Single mutations in a minibinder designed against arachnid NUDT14

Target, uridine diphosphate glucose pyrophosphatase NUDT14 from Arachnida (possibly one domain): MDKVTNVKIVDCDESFYLKPVRMLYEQDGKQKAWDLMRVHDSVGVVIFNTTRQVLIFVKQFRPAVYYAVVESEDCDNEIDVKKYPPSIGMTIELCAGIVDKDQSLAEMARDEVFEECGYLVPLPLFQKVTSFRSGVGVAASLQTLFYVEVTDSMKVSDGGGNSHEERCCR

Starting binder, 86 residues: EEVEVDDNVVEFKLPPDDEENFLYLIVKILFEFGGDFDDDRDDDDDSSVAKPQLRPAKKVIRFILDRHDPNSPFAEALRRILKKLE

Predicted starting complex, target first:
Amino acid sequence: MDKVTNVKIVDCDESFYLKPVRMLYEQDGKQKAWDLMRVHDSVGVVIFNTTRQVLIFVKQFRPAVYYAVVESEDCDNEIDVKKYPPSIGMTIELCAGIVDKDQSLAEMARDEVFEECGYLVPLPLFQKVTSFRSGVGVAASLQTLFYVEVTDSMKVSDGGGNSHEERCCR
Amino acid sequence: EEVEVDDNVVEFKLPPDDEENFLYLIVKILFEFGGDFDDDRDDDDDSSVAKPQLRPAKKVIRFILDRHDPNSPFAEALRRILKKLE
């Protein structure tokens, strides 16, 4: 149950997760500056359940999507969730997680499938599809995409019960 | 097209009942995860390079097609989707 209440926008003077820097460089004889931010790499998993022939995704509240919709004059106080229902920030996404542990990418993908979707899946079944850079204007974090086939017999919980997902994912 | 919600989990049937809606959702989901630069080299010679933001979706679909019965309704649906991305 993803009930969203008591939404406030406050100044963020020092962020643990968002630490901007500025690159100074010369290009074609001109001095240039570009603001950058280092963010976590991530893994994502395309999950196909062969028992029921479905692709499996996750639904989650994204504060950034919600914030992008709220008018600036409505941010001065607590945001009125009747005017801006939390549903405007709900997304359907791949099962995914940030790279923040000393584990292989495949192990993190396996752990996210268990934590978010409730499937306990043997590591060898995860196949890397590709890697690419995302957000290349600012962060260029590396995204790695896996594919896995699961069966209903591998489902051991409902998923979505791990509090580790309460951290900011960018 | 069917969307099943169980807390935070959503499922989409294959083959989809509504191919255009499925195409929209798959492209959106993979694009929002996907990046602007492909760091993993492969032999994919995609002459439709005018839409680089669709590359992850094309790669996923081709990856799945290589692993499944080419005569199945599932594979036929994926080929139609891939063609629309070109």

The site consists mainly of target β-strands. A binder strand pairs with the target's backbone at Leu55 and Phe57, the first binder helix lies over Phe57 and Leu94, and the second lies over Val129, Leu145 and Tyr147. All structures and binding effects are predictions from modelled interfaces, not measurements. Each trial is compared with the incumbent, the best design so far.

The first trial, L14V, shortens a binder loop leucine that packs against target Phe48 and Leu55 and forms a backbone hydrogen bond with Gln53. With L14V, predicted binding improves greatly, and the variant becomes the incumbent. Valine keeps the Gln53 and Leu55 contacts but leaves Phe48, while binder Phe33 gains a backbone hydrogen bond to target Gln143. The smaller residue may let the binder settle better, although the contacts hardly explain so large a gain.

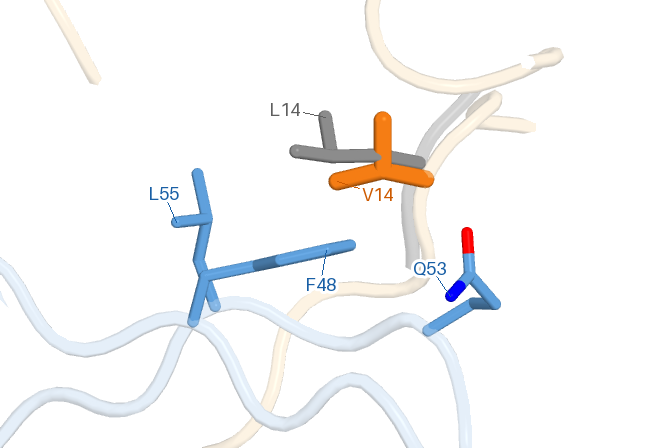
L14V beside target Phe48, Gln53 and Leu55, with the old side chain gray, the new one orange and target residues blue. Each close-up shows one of several predicted models, with close polar atoms joined by dashes; some don't hold up in repeat predictions, and the text doesn't count them.

F63E replaces a second-helix ring lying against target Gln127, Lys128, Val129 and Tyr147. For the F63E variant, the modelled interface binds far worse. No reliable bound arrangement emerges, probably because a charged carboxylate cannot replace a broad nonpolar surface.

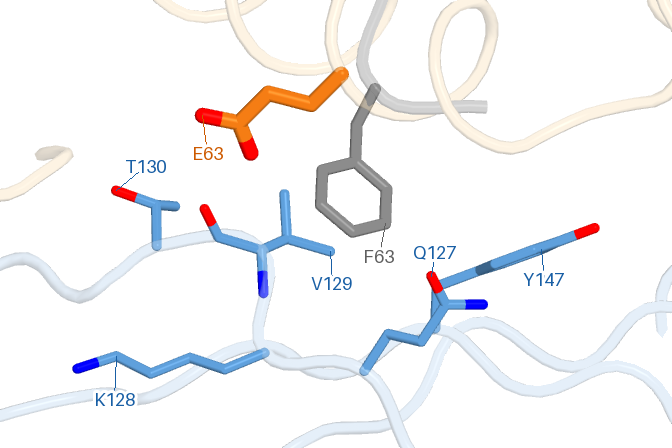
F63E laid onto the earlier pose, near target Gln127, Lys128, Val129 and Tyr147.

E2Q neutralizes an N-terminal glutamate that only grazes target Ile92. After E2Q, the binder is predicted to hold on about as tightly as the incumbent, which stays. Glutamine makes no lasting contact, and binder Val10 and Phe37 lose their packing on target Lys59 and Arg133, respectively. The charge here appears dispensable.

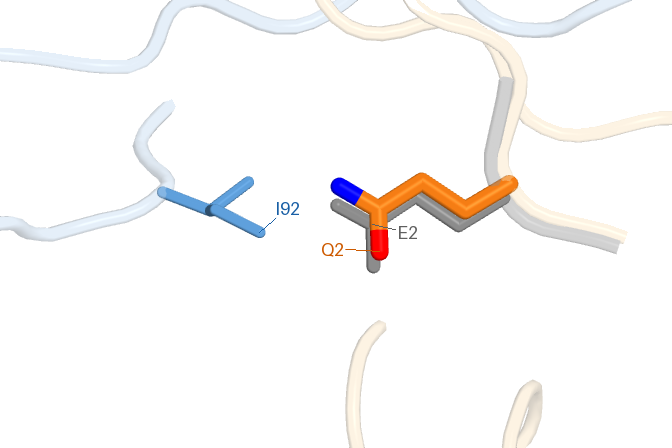
E2Q near target Ile92.

D36R reverses the charge of a loop aspartate hydrogen-bonded to the backbone of target Gly135. The D36R form is expected to grip the target less tightly. Arginine finds no steady partner, and the binder's Phe33 bond to Gln143 and Phe37 packing on Arg133 disappear. A long cation probably cannot reproduce aspartate's short hydrogen bond and may be unwelcome near target Arg133.

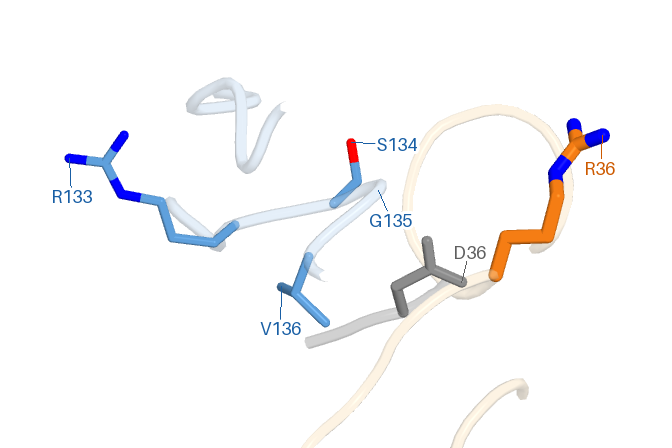
D36R beside the target segment from Arg133 to Val136.

D7K reverses another loop charge, at a residue that brushes target Met1 and Lys59. With D7K, computed binding holds steady, and the incumbent is retained. Lysine has no persistent target contact, suggesting a position exposed enough to accept either charge.

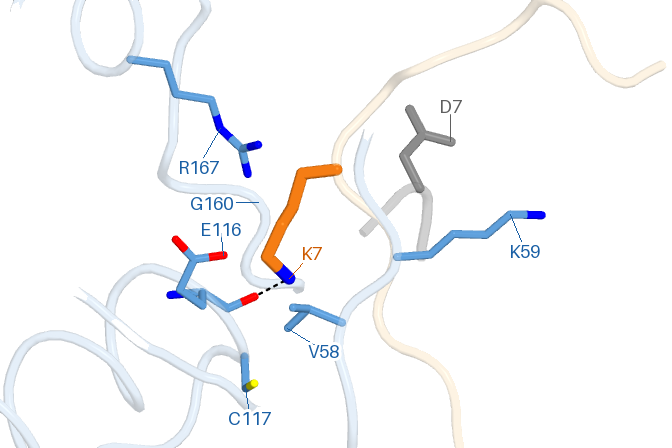
D7K near target Val58, Lys59, Glu116 and Gly160, with the old binder laid onto the new pose.

L30V shortens a first-helix leucine resting on target Leu94. For the L30V variant, the interface is predicted to bind far worse. Valine no longer reaches the target, binder Ile26 leaves target Phe57, and binder Phe33 loses its contacts with Gln143 and Thr144. Leucine's length seems necessary to seat the helix, and valine's lower helix propensity may add to the cost.

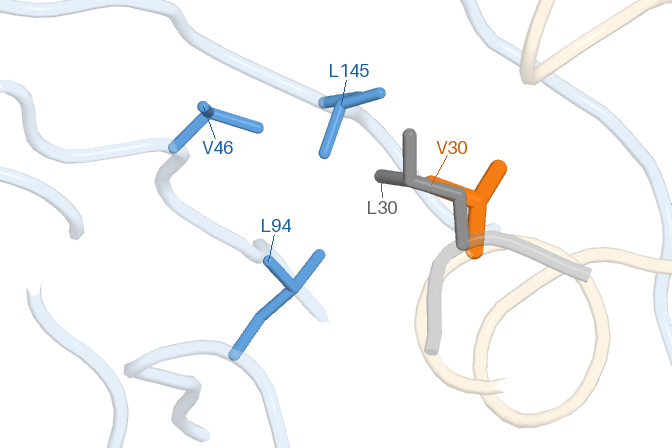
L30V facing target Val46, Leu94 and Leu145.

D38W places a large ring at a loop position with no stable target contact. After D38W, the modelled binder holds on more loosely than the incumbent. Tryptophan does pack on target Thr130 and Phe132, so the contacts do not explain the decline. Its bulk may strain the loop.

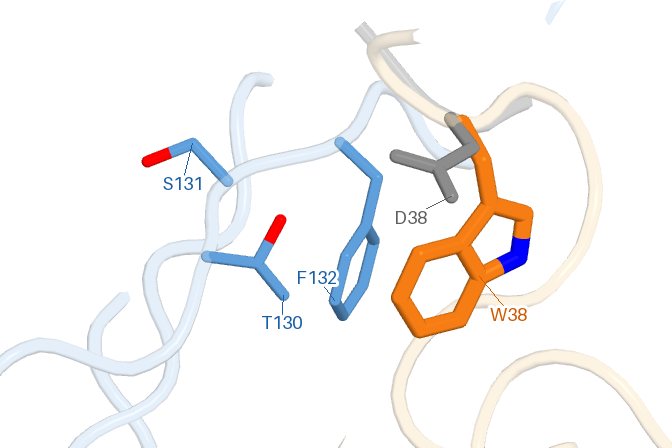
D38W beside target Thr130, Ser131 and Phe132.

F74R replaces a third-helix phenylalanine that leans on target Phe48. The F74R form is predicted to grip far less tightly. The model cannot place this binder with confidence. A charge in place of the ring plausibly disrupts a hydrophobic cluster, and perhaps the binder's own core.

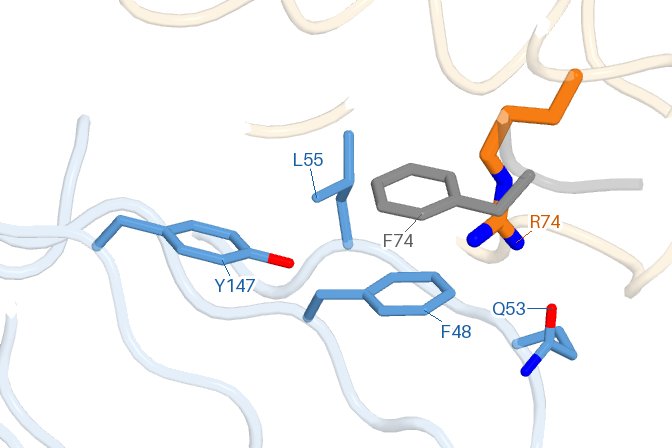
F74R laid onto the earlier pose, near target Phe48, Gln53, Leu55 and Tyr147.

F33Y adds a hydroxyl to a first-helix ring enclosed by target Val43, Gly44, Leu94, Phe132, Gln143, Thr144 and Leu145. With F33Y, predicted binding weakens. Tyrosine retains Leu94, Phe132 and Leu145 and hydrogen-bonds to target Arg170, but loses the other contacts, including the backbone bond to Gln143. The pocket likely has no room for the hydroxyl, forcing the ring to shift.

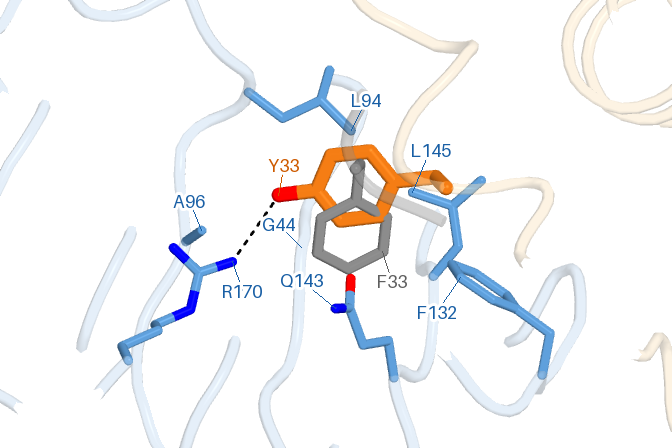
F33Y among target Gly44, Leu94, Ala96, Phe132, Gln143, Leu145 and Arg170.

H68F changes a loop histidine that packs on target Phe48 and hydrogen-bonds to Glu149. For the H68F variant, the computed interface binds far worse. Phenylalanine merely skims target Tyr147, and binder Leu30 and Val60 lose their packing on target Leu94 and Val46, respectively. Histidine's polar ring probably anchors this edge through Glu149, with which phenylalanine cannot form that bond.

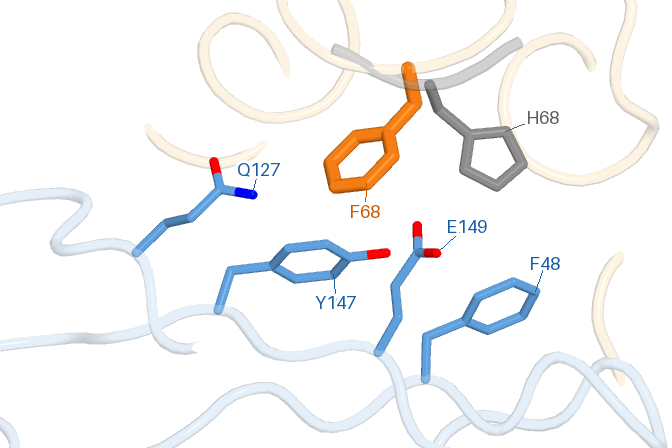
H68F near target Phe48, Gln127, Tyr147 and Glu149.

D39E lengthens a loop aspartate in marginal contact with target Ser131 and Phe132. After D39E, the binder is expected to hold on about as tightly as the incumbent, and the mutation is not kept. Glutamate forms a backbone hydrogen bond with target Ser131, packs on Ser131, Arg133 and Leu142, and makes a salt bridge with Arg133. The cost of ordering and desolvating a flexible loop may cancel these additions.

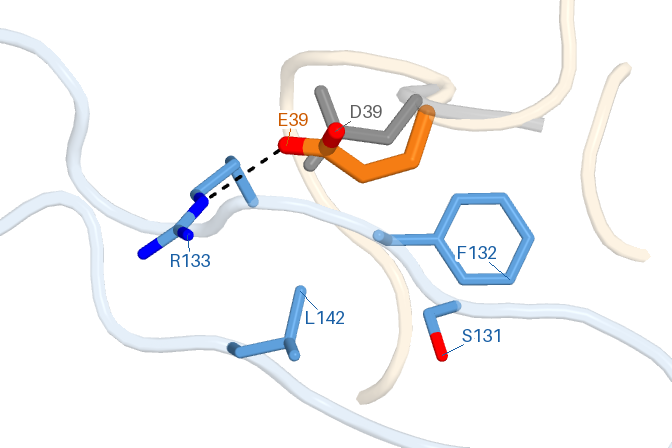
D39E beside target Ser131, Phe132, Arg133 and Leu142.

G34V adds a side chain at the end of the first helix, where glycine lightly touches target Phe132 and Arg133. The G34V form is predicted to grip more tightly, and L14V/G34V becomes the incumbent. Valine packs on Phe132, and its backbone hydrogen-bonds to target Ser134. Binder Phe33 also reaches target Ser42 and Ala96, and binder Asp36 pairs its backbone with that of target Gly135. Valine probably fills a nonpolar gap and steadies the adjoining loop.

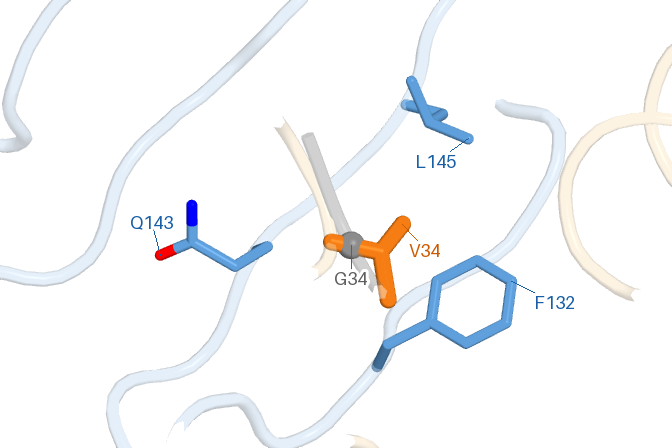
G34V beside target Phe132, Gln143 and Leu145.

K28E reverses the charge of a first-helix lysine that makes no regular contact with the target. With K28E, modelled binding weakens sharply. Glutamate is likewise out of contact, but binder Glu32 now lies close to target Glu93, and the hydrogen bonds to target Ser134 and Gly135 vanish. Lys28 may offset the charge of Glu32, one turn away, whereas another acid would add repulsion.

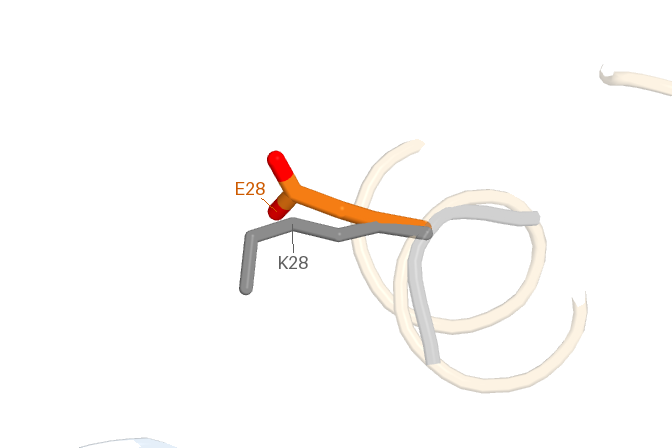
K28E, with no target residue close enough to be drawn.

I29A trims a first-helix isoleucine packed against target Phe57, Ile92, Glu93 and Leu94. For the I29A variant, the interface is predicted to bind far worse. Alanine keeps Phe57 and Glu93 but loses Ile92 and Leu94, and binder Glu32 again approaches target Glu93. A methyl group probably leaves this hydrophobic patch underfilled.

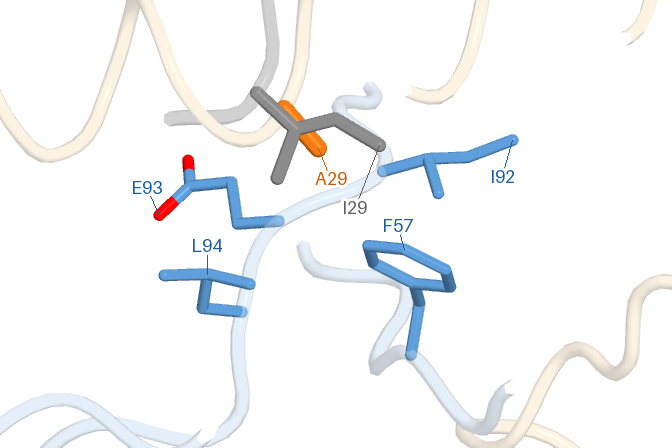
I29A against target Phe57, Ile92, Glu93 and Leu94.

E4N removes an N-terminal charge that has no steady target partner. After E4N, the binder is computed to hold on about as tightly as the incumbent, which remains in place. Asparagine is also unengaged, consistent with a position facing solvent.

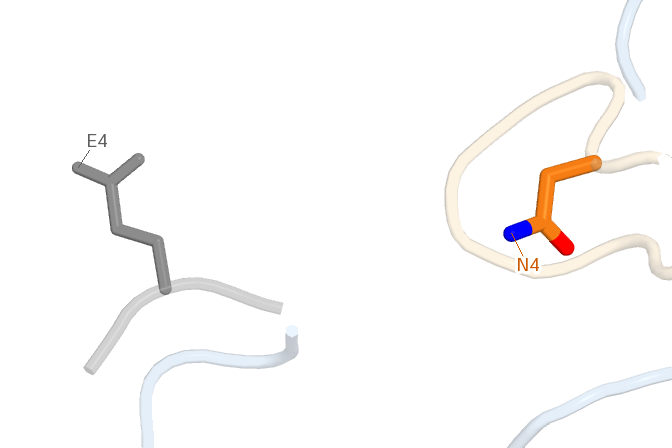
E4N with the old binder laid onto the new pose and no target residue close enough to be drawn.

The best design overall is L14V/G34V, which has a confidently modelled interface and is predicted to bind far better than the starting binder.

Final binder: EEVEVDDNVVEFKVPPDDEENFLYLIVKILFEFVGDFDDDRDDDDDSSVAKPQLRPAKKVIRFILDRHDPNSPFAEALRRILKKLE

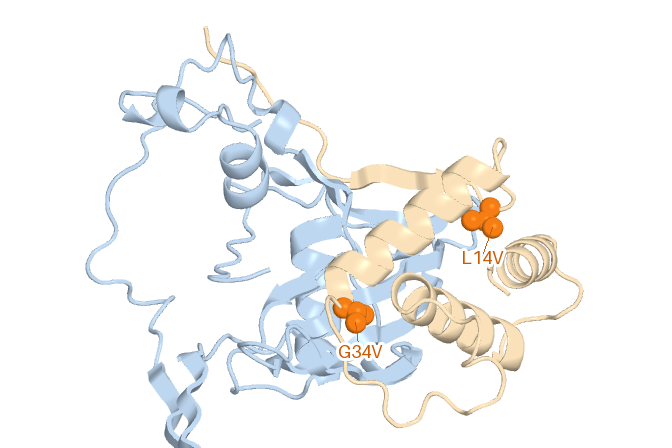
The final complex, with the target pale blue, the binder pale orange and the side chains changed by L14V/G34V as orange spheres.

Against this target, the predictions favor a well-fitted hydrophobic face beside the paired strand, whose backbone bonds persist in the final design. On the binder's first helix, Ile29 and Leu30 need enough bulk to reach target Leu94, Phe33 suits its pocket without a hydroxyl, and Val34 covers target Phe132. Binder Phe63 and Phe74 supply nonpolar rings against target Tyr147 and Phe48, respectively, while valine is preferred to leucine at binder position 14.

The favored polar residues on the binder are His68 for target Glu149, Asp36 beside target Gly135, and Lys28, which seems to act indirectly. The substitutions tried at binder positions 2, 4, 7 and 39 make little predicted difference. The predictions argue against charging the aromatic anchors, shrinking Ile29 or Leu30, adding negative charge to the first helix near target Glu93, or placing bulky residues at loop positions 36 and 38, even where they make new contacts.